# A minibinder against a WD40 repeat protein

A lone tryptophan stood among the valines and threonines of the binding site, a largely hydrophobic surface built mainly from β-strands. It belonged to the target, a WD40 repeat domain-containing protein from Streptosporangiales, of which the sequence here may be a single domain.

Target sequence: MQGVRPAAQAIAVIELEGRAVAVVGGDDPTIQVWEVGQEEPIGLALAGHTSGVTDLATAWVRGRAIVVSGSDDDTTRVWDLASGEQIGEPLMSAMSLTVAEVGGVPVLVTGHADTTVRVWDLSFAGAQR

Starting minibinder, 63 residues: SISIKFPNKTPPLSKEQVKSILEDIAILLDTSPDLTLEKAPEGIKKLIKEKHGVESEYEVFNN

In silico complex, binder last:
Amino acid sequence: MQGVRPAAQAIAVIELEGRAVAVVGGDDPTIQVWEVGQEEPIGLALAGHTSGVTDLATAWVRGRAIVVSGSDDDTTRVWDLASGEQIGEPLMSAMSLTVAEVGGVPVLVTGHADTTVRVWDLSFAGAQR
Amino acid sequence: SISIKFPNKTPPLSKEQVKSILEDIAILLDTSPDLTLEKAPEGIKKLIKEKHGVESEYEVFNN
């Protein structure tokens, strides 16, 4: 039997309702979602990229768990982890990405080959009020 | 959104350099409780110059 875990180029972990969930990206454009300690992926996948996924991060935005992914398809995408649906339009390509908070505001930080760093306000990814 | 740009005179940054810069920026933001989104660009610019030796500029825009 080949290994249960795919060869990953990116991985991120977040806790959902007391369970550890891993988001895994690699040469497959579809991002897989695993419950840590399970032998099979959860039946949820994040589909939309057209090339491999090179970077992943997870964050909470006003109680909503989100995934941010960077891909060789020259896009960065934001996903609702609960539904598996993309939030908003794809963002520009990024060479690398991470998440942080500034004064309680969740932000995405992206770095680019053209020597640009961008800070994106992630508040749009939270639930509507 | 906020965009912070480096001067064009430098050679292109490697993926390793960019990753290192982003990790330092995330640490700065997460560990600076008095920093606001308005003041973050200046803090980031200072960090990049002091730790990575790269002059940078920034602009603010809405996306």
């Amino acid at each position: 039997m080949q290994g249960v875990r795919p060869a990953a180029q990116a991985i991120a972990v977040i806790e959902l309702e007391g369970r550890a969930v891993a988001v895994v990206g690699g040469d497959d454009p579809t991002i897989q979602v695993w419950e840590v300690g399970q032998e099979e992926p959860i039946g949820l996948a994040l589909a939309g990229h057209t090339s491999g996924v090179t970077d992943l991060a997870t964050a909470w935005v006003r109680g909503r768990a989100i995934v941010v992914s960077g891909s060789d398809d020259d896009t960065t995408r934001v996903w609702d982890l609960a539904s598996g649906e993309q939030i908003g339009e794809p963002l520009m390509s990024a060479m690398s990405l991470t998440v942080a908070e500034v004064g309680g505001v969740p932000v995405l930080v992206t770095g680019h080959a053209d020597t640009t760093v961008r800070v994106w306000d992630l508040s749009f990814a939270g639930a509507q009020r | 959104s906020i965009s912070i740009k480096f001067p064009n005179k430098t050679p292109p940054l490697s993926k390793e350099q960019v990753k290192s810069i982003l990790e330092d920026i995330a640490i700065l933001l997460d560990t600076s409780p008095d920093l606001t989104l308005e003041k973050a660009p200046e803090g980031i610019k200072k960090l990049i110059k002091e730790k990575h030796g790269v002059e940078s500029e920034y602009e603010v825009f809405n996306n």

All structures and binding effects described here were predicted by computation, and none was measured at the bench.

At the start, binder I2 and I4 made backbone hydrogen bonds with target V119 and V117, just before the tryptophan, W120. The binder's first helix lay across the site, with K15 and V18 against target M95, L22 among the target's strands, and L29 against target A100 and V102. Each candidate made one change to the working design, the best binder up to that point, and was compared with it.

## 1. L to I at position 37

Binder L37 sat in a loop and rested against target V102. With isoleucine in its place, the candidate came out behind in the prediction. I37 still met V102, so the cost probably lay in shape: isoleucine is similarly hydrophobic but branches closer to the backbone.

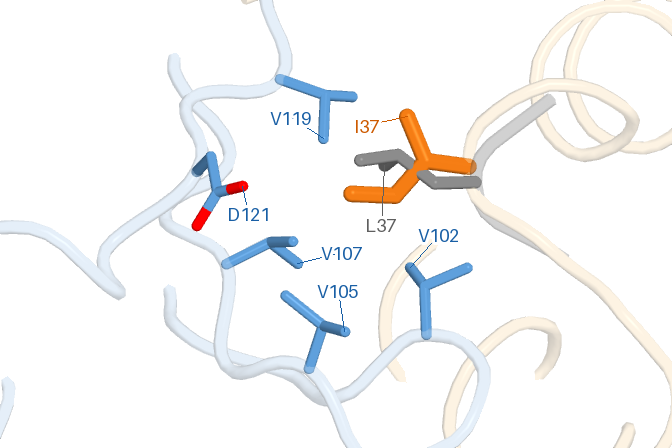
L to I at position 37, with the old side chain gray, the new one orange, and target V102, V105, V107, V119 and D121 blue. These views use one predicted model apiece and draw its polar contacts as dashes; the discussion ignores those that don't recur across predictions.

## 2. L to Y at position 22

From the first helix, binder L22 nestled among target S96, L97, V109, T110, G111 and V117. Tyrosine sent computed binding sharply down. The complex could no longer be modelled with confidence, plausibly because this enclosed spot had no room for a rigid ring with a polar tip.

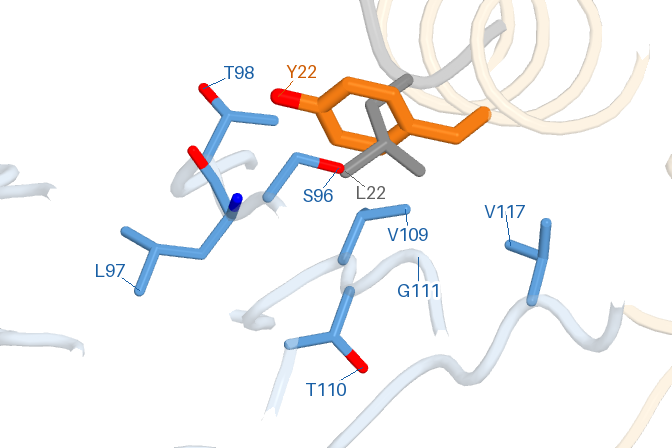
L to Y at position 22, among target S96, L97, V109, T110, G111 and V117.

## 3. T to I at position 36

The binder's loop residue T36 only grazed target V102. Isoleucine was strongly disfavored by the calculation, and no reliable placement of the binder emerged. So light a contact did not explain the loss, although the threonine hydroxyl may have helped to shape the loop.

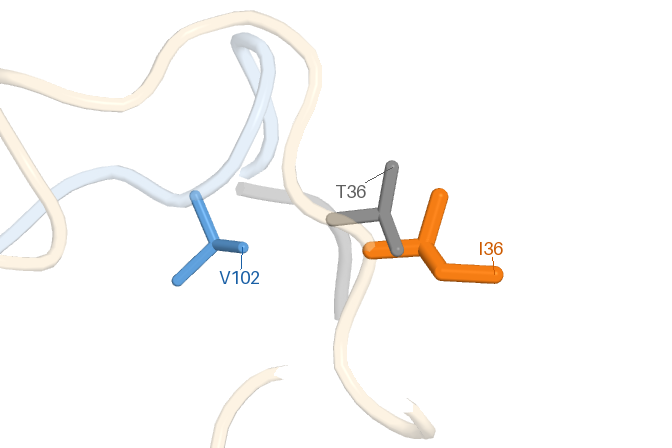
T to I at position 36, beside target V102.

## 4. L to H at position 37

Histidine replaced the binder leucine that leaned on target V102. This candidate came out far behind in the prediction, with its binding geometry uncertain. A flat, polar imidazole was probably a poor substitute for an aliphatic group next to valine.

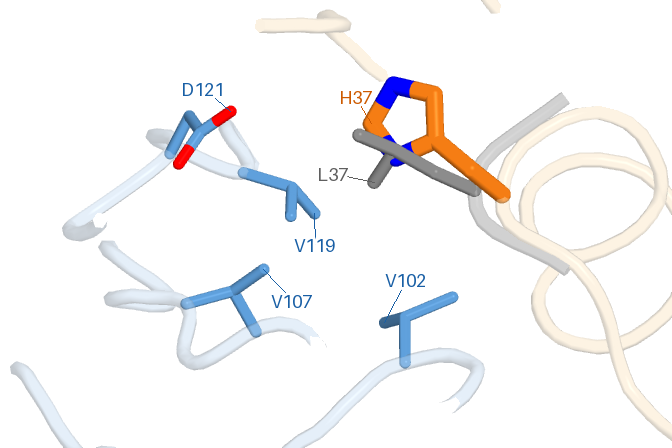
L to H at position 37, with target V102, V107, V119 and D121.

## 5. S to E at position 1

At the binder's amino terminus, S1 brushed target V119 and W120. The change to glutamate was predicted to impair binding. E1 lay against W120, and binder L35 gained a backbone hydrogen bond with target G103, so the contacts alone did not account for the decline.

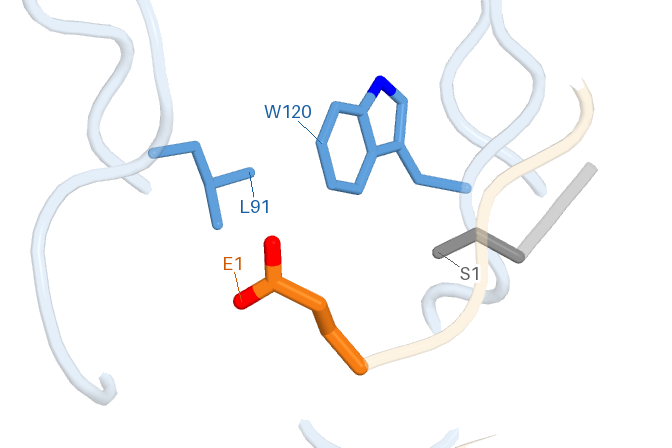
S to E at position 1, near target L91 and W120, with the old binder laid onto the new pose.

## 6. I to V at position 44

Binder I44, in the second helix, made marginal contact with target V119. Computed binding went down when it was shortened to valine. V44 had no lasting contact with the target, and binder I25 lost its packing against target V117. The missing carbon may have helped to hold the two helices in position.

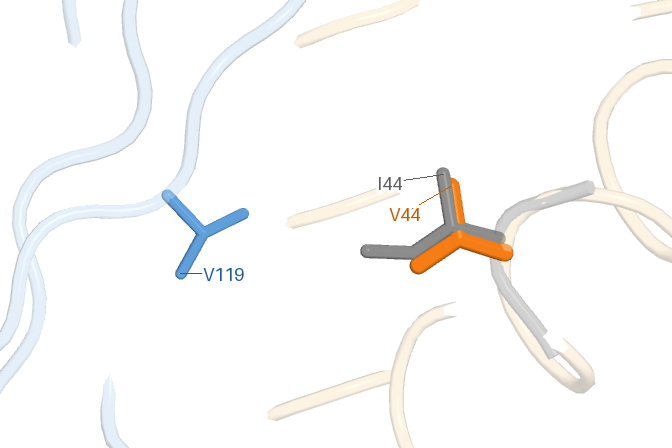
I to V at position 44, near target V119.

## 7. A to F at position 26

The small A26 of the binder's first helix lay just within reach of target T98, V99 and A100. Phenylalanine was disfavored by the calculation, which gave no dependable arrangement of the chains. Its broad, stiff ring may have kept the helix from settling against the target strand.

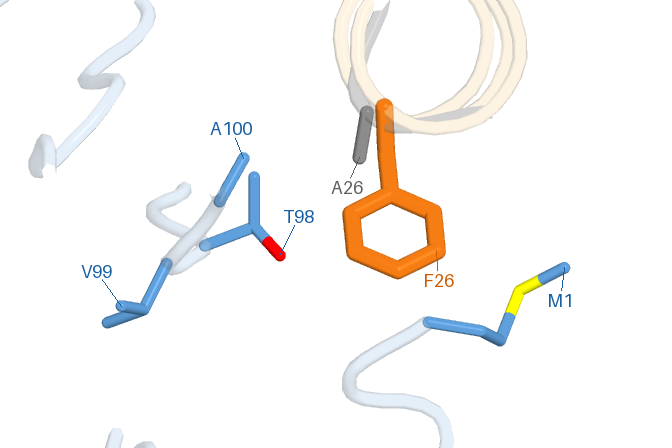
A to F at position 26, with target M1, T98, V99 and A100.

## 8. L to K at position 37

This change put lysine where binder L37 met target V102. Computed binding fell steeply, and the binder's position became doubtful. Bringing a charge onto a hydrophobic patch costs favorable interactions with water, a likely source of the penalty. The starting sequence remained the working design.

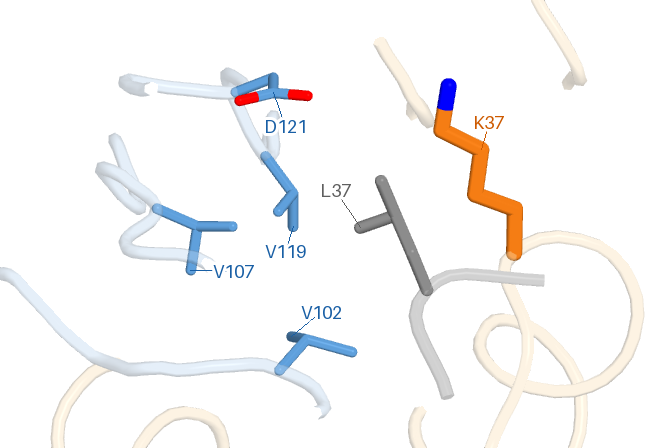
L to K at position 37, with target V102, V107, V119 and D121.

## 9. P to E at position 7

Binder P7 lay in the first strand, in faint contact with target T115. The glutamate candidate came out ahead in the prediction and became the working design.

E7 itself only skimmed target T116. Elsewhere, binder N8 gained a hydrogen bond to the backbone of target T115, and binder L35 paired its backbone with target G103, while binder I25 lost contact with target V117. The strand pairing also shifted, aligning binder I2, I4 and F6 with target D121, V119 and V117. Proline restricts the backbone and lacks an amide hydrogen, so its removal may have mattered more than the added charge.

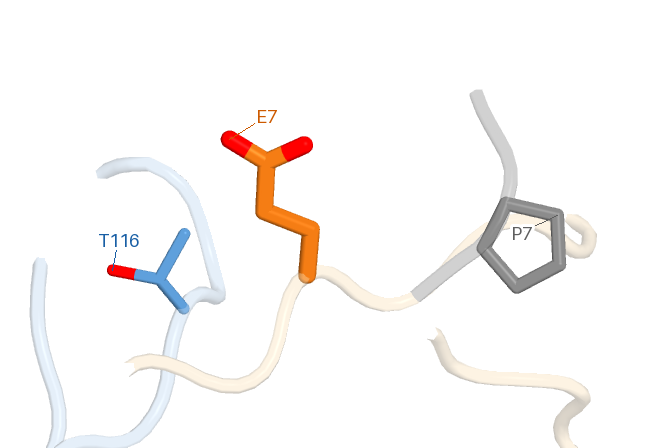
P to E at position 7, beside target T116, with the old binder superimposed on the new pose.

## 10. L to K at position 35

The binder's loop residue L35 now rested on target V102 and shared a backbone hydrogen bond with target G103. Lysine was predicted to impair binding severely, and no trustworthy model of the complex resulted. Lysine offers the same backbone groups, which suggested that the hydrophobic side chain had helped to seat the loop.

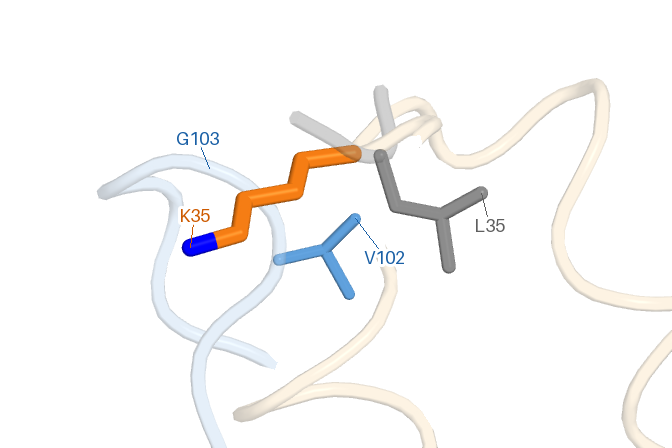
L to K at position 35, next to target V102 and G103.

## 11. A to T at position 40

In the second helix, binder A40 lightly touched target V102. Threonine put the candidate behind in the prediction. T40 kept that slight contact, but the backbone bond between binder L35 and target G103 disappeared. A β-branched residue, less suited to a helix than alanine, may have nudged the neighboring loop.

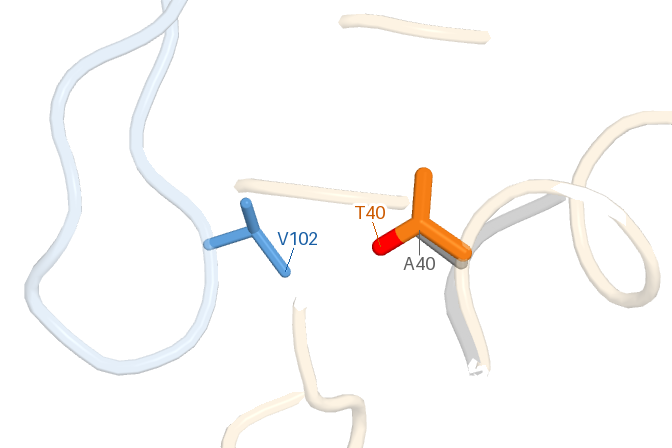
A to T at position 40, near target V102.

## 12. I to L at position 44

Binder I44, at the fringe of target V119, was exchanged for its isomer leucine. The calculation strongly disfavored the change and left the binding mode unresolved. Since valine had also fallen behind, both the size and the branching of isoleucine seemed to matter, perhaps for packing within the binder.

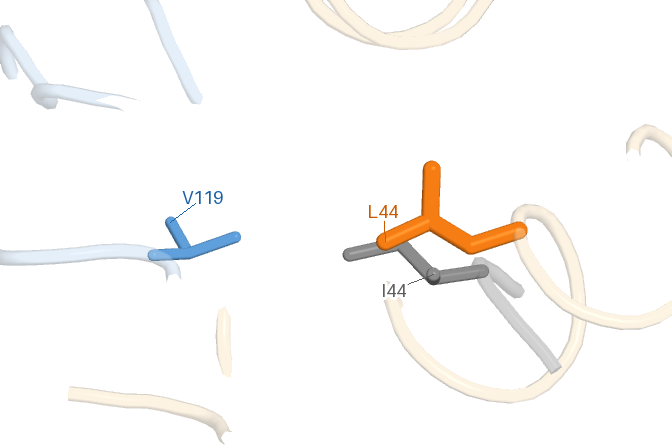
I to L at position 44, near target V119.

## 13. K to I at position 15

Binder K15, in the first helix, lay against target M95. With isoleucine there, computed binding stayed about level, and the working design kept its lysine. I15 preserved the M95 contact, while binder K19 gained one with target S96. The methionine apparently accepted either the hydrocarbon stem of lysine or a fully nonpolar side chain.

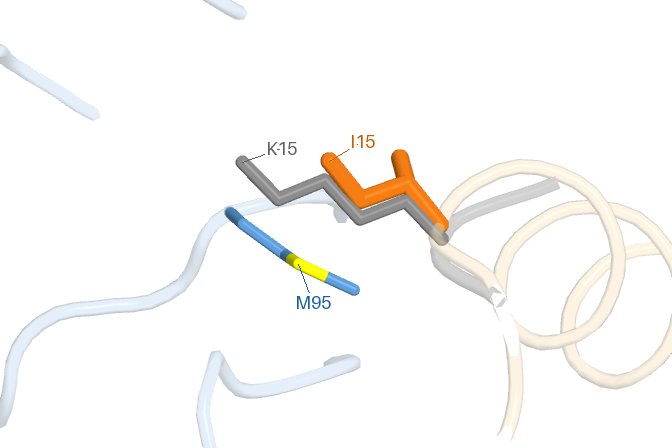
K to I at position 15, against target M95.

## 14. I to W at position 4

The binder's strand residue I4 met target V119 through both backbone hydrogen bonding and packing. Tryptophan came out far behind in the prediction. W4 retained both interactions, but the hydrogen bonds from binder N8 to target T115 and from binder L35 to target G103 were lost. Accommodating the large indole probably disturbed other parts of the interface.

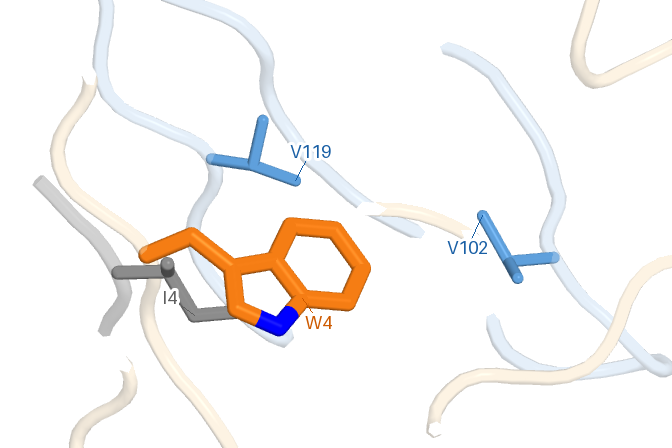
I to W at position 4, with target V102 and V119.

## 15. K to W at position 5

On the same strand, binder K5 touched target T116 and R118, bringing like charges close together. Computed binding went down with tryptophan, even though that repulsion was removed.

W5 kept only the T116 contact. Binder I2 moved its backbone pairing from target D121 to V119, binder I4 lost its bond to V119, and binder S1 replaced S3 against target W120. This slippage of the strand may have outweighed any electrostatic relief.

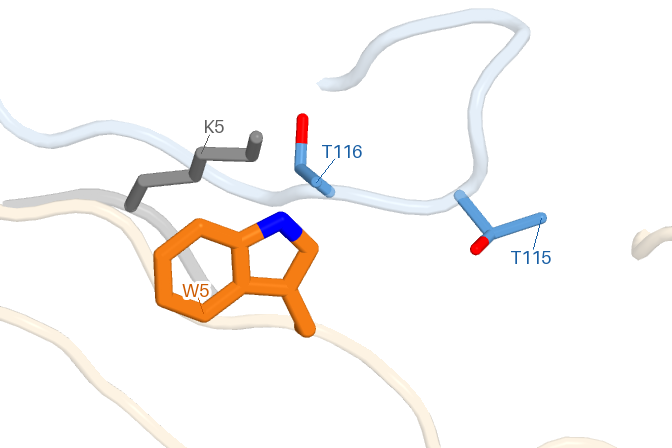
K to W at position 5, near target T115 and T116, with the old binder laid onto the new pose.

## 16. L to R at position 37

In the working design, binder L37 contacted target D121 as well as V102. Arginine was heavily disfavored by the calculation. R37 still reached V102 and formed a salt bridge with D121, but binder L35 lost its backbone bond to target G103. As with the earlier replacements here, leucine's particular nonpolar shape seemed hard to match, even with a complementary charge.

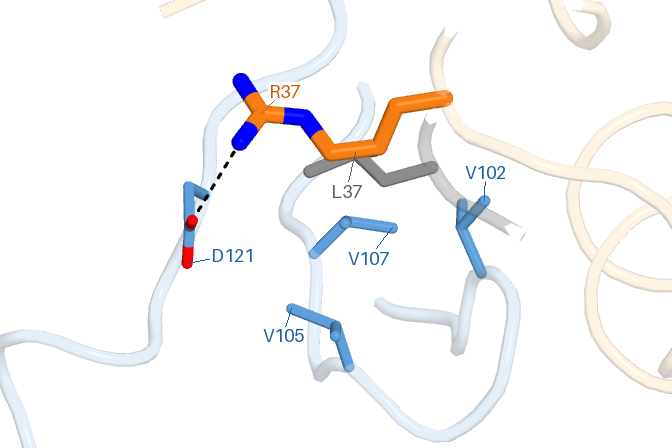
L to R at position 37, among target V102, V105, V107 and D121.

## 17. F to K at position 6

Binder F6 lay against target V117 and paired with its backbone. Lysine at this strand position was predicted to impair binding.

K6 found no stable partner, and the binder shifted. Its I2 and I4 lost their backbone bonds with target D121 and V119, and its S3 left target W120. Instead, binder L13 paired with target A113, and binder K15 formed a salt bridge with target D55. The phenyl ring had probably helped to anchor the strand on the valine-rich surface.

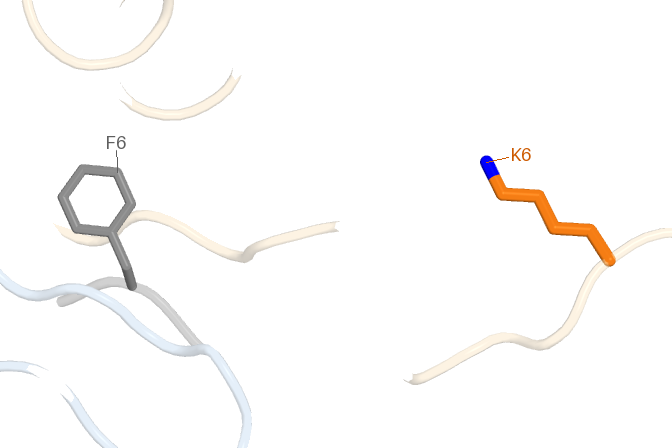
F to K at position 6, with the old binder laid onto the new pose and no target residue close enough to be drawn.

## 18. T to I at position 10

Binder T10, in the loop after the first strand, had no persistent contact with the target. Isoleucine sent computed binding sharply up, and the change joined E7 in the working design.

I10 settled against target T115 and V117 and hydrogen-bonded through its backbone to T115. The strand realigned as well: binder S3 left target W120 and took over the pairing with target D121 from binder I2, which now reached target V78 and L122. Binder I4 gave up its backbone bond to target V119. A new hydrophobic anchor probably pinned the loop and extended the pairing along the target strand.

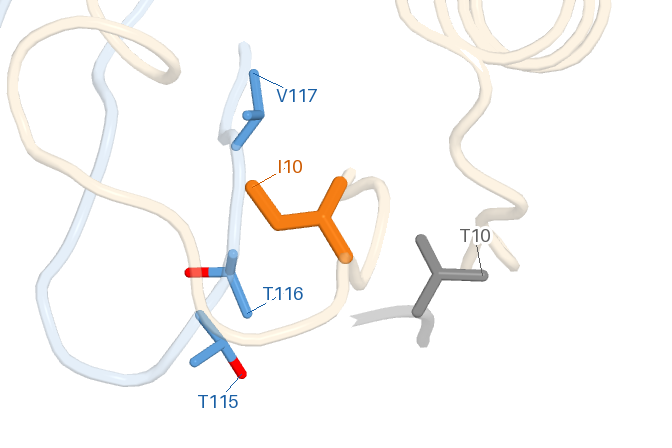
T to I at position 10, beside target T115, T116 and V117, with the old binder superimposed on the new pose.

## 19. A to K at position 26

Lysine replaced binder A26, still in glancing contact with target T98, V99 and A100. The prediction was essentially unchanged, so alanine stayed. K26 hydrogen-bonded to the backbone of V99 and lay against A100, while binder K5 gained a salt bridge with target D121. Flexible lysine apparently fitted where phenylalanine had not, although the cost of ordering it may have cancelled the gains.

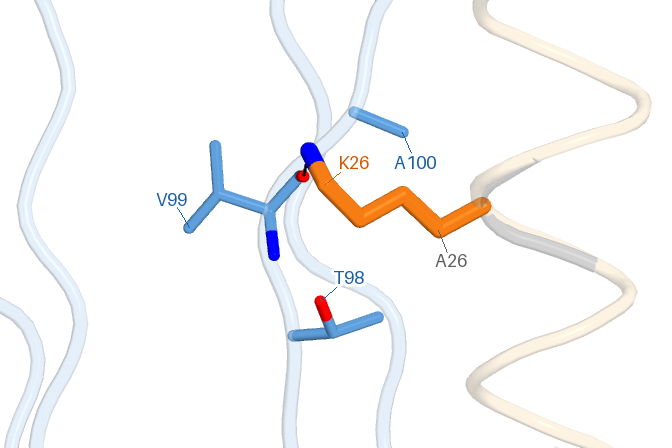
A to K at position 26, alongside target T98, V99 and A100.

## The final design

Candidate 18 was the best overall and came out far ahead of the start in the prediction, with a confidently modelled interface. It carried P to E at position 7 and T to I at position 10.

Final sequence: SISIKFENKIPPLSKEQVKSILEDIAILLDTSPDLTLEKAPEGIKKLIKEKHGVESEYEVFNN

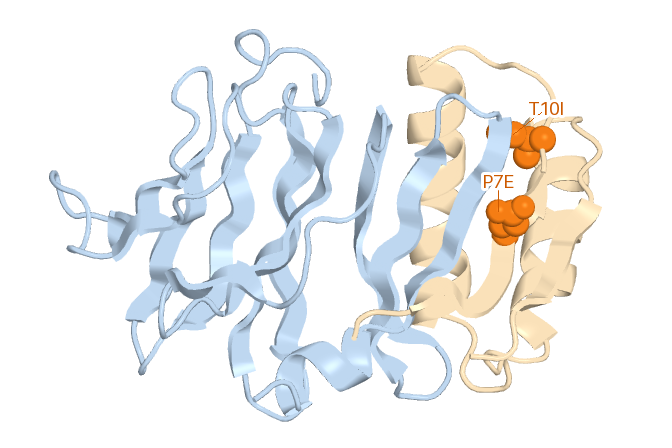
The whole final complex, with the target pale blue, the binder pale orange, and the changed side chains E7 and I10 as orange spheres.

## What this target wanted from a binder

The predictions favored a strand paired along target T115 to D121, held through the backbones of binder S3, K5, F6 and N8 and continued by the loop residue I10. They preferred a hydrophobic isoleucine at position 10, phenylalanine at 6, and glutamate over proline at 7, where it finally formed a salt bridge with target R118. Binder I2 and I4 supplied aliphatic packing against target W120.

On the first helix, the calculation favored leucine at position 22, fitted among target L97, V109 and V117. Binder I25 and L29 added nonpolar contacts, and D30 bonded to the backbone of target E101, though these positions were never varied. Beyond that helix, it favored leucines at binder positions 35 and 37 near target V102, and the retention of T36, A40 and I44 despite their slight contacts. Position 15 tolerated isoleucine, and position 26 lysine.

The predictions argued against aromatic rings at binder positions 4, 5, 22 and 26, positive charges at 6, 35 and 37, and glutamate at 1. Even conservative exchanges were disfavored at 37 and 44. On this surface, computed binding seemed to depend more on backbone pairing and closely fitted hydrophobic side chains than on added salt bridges.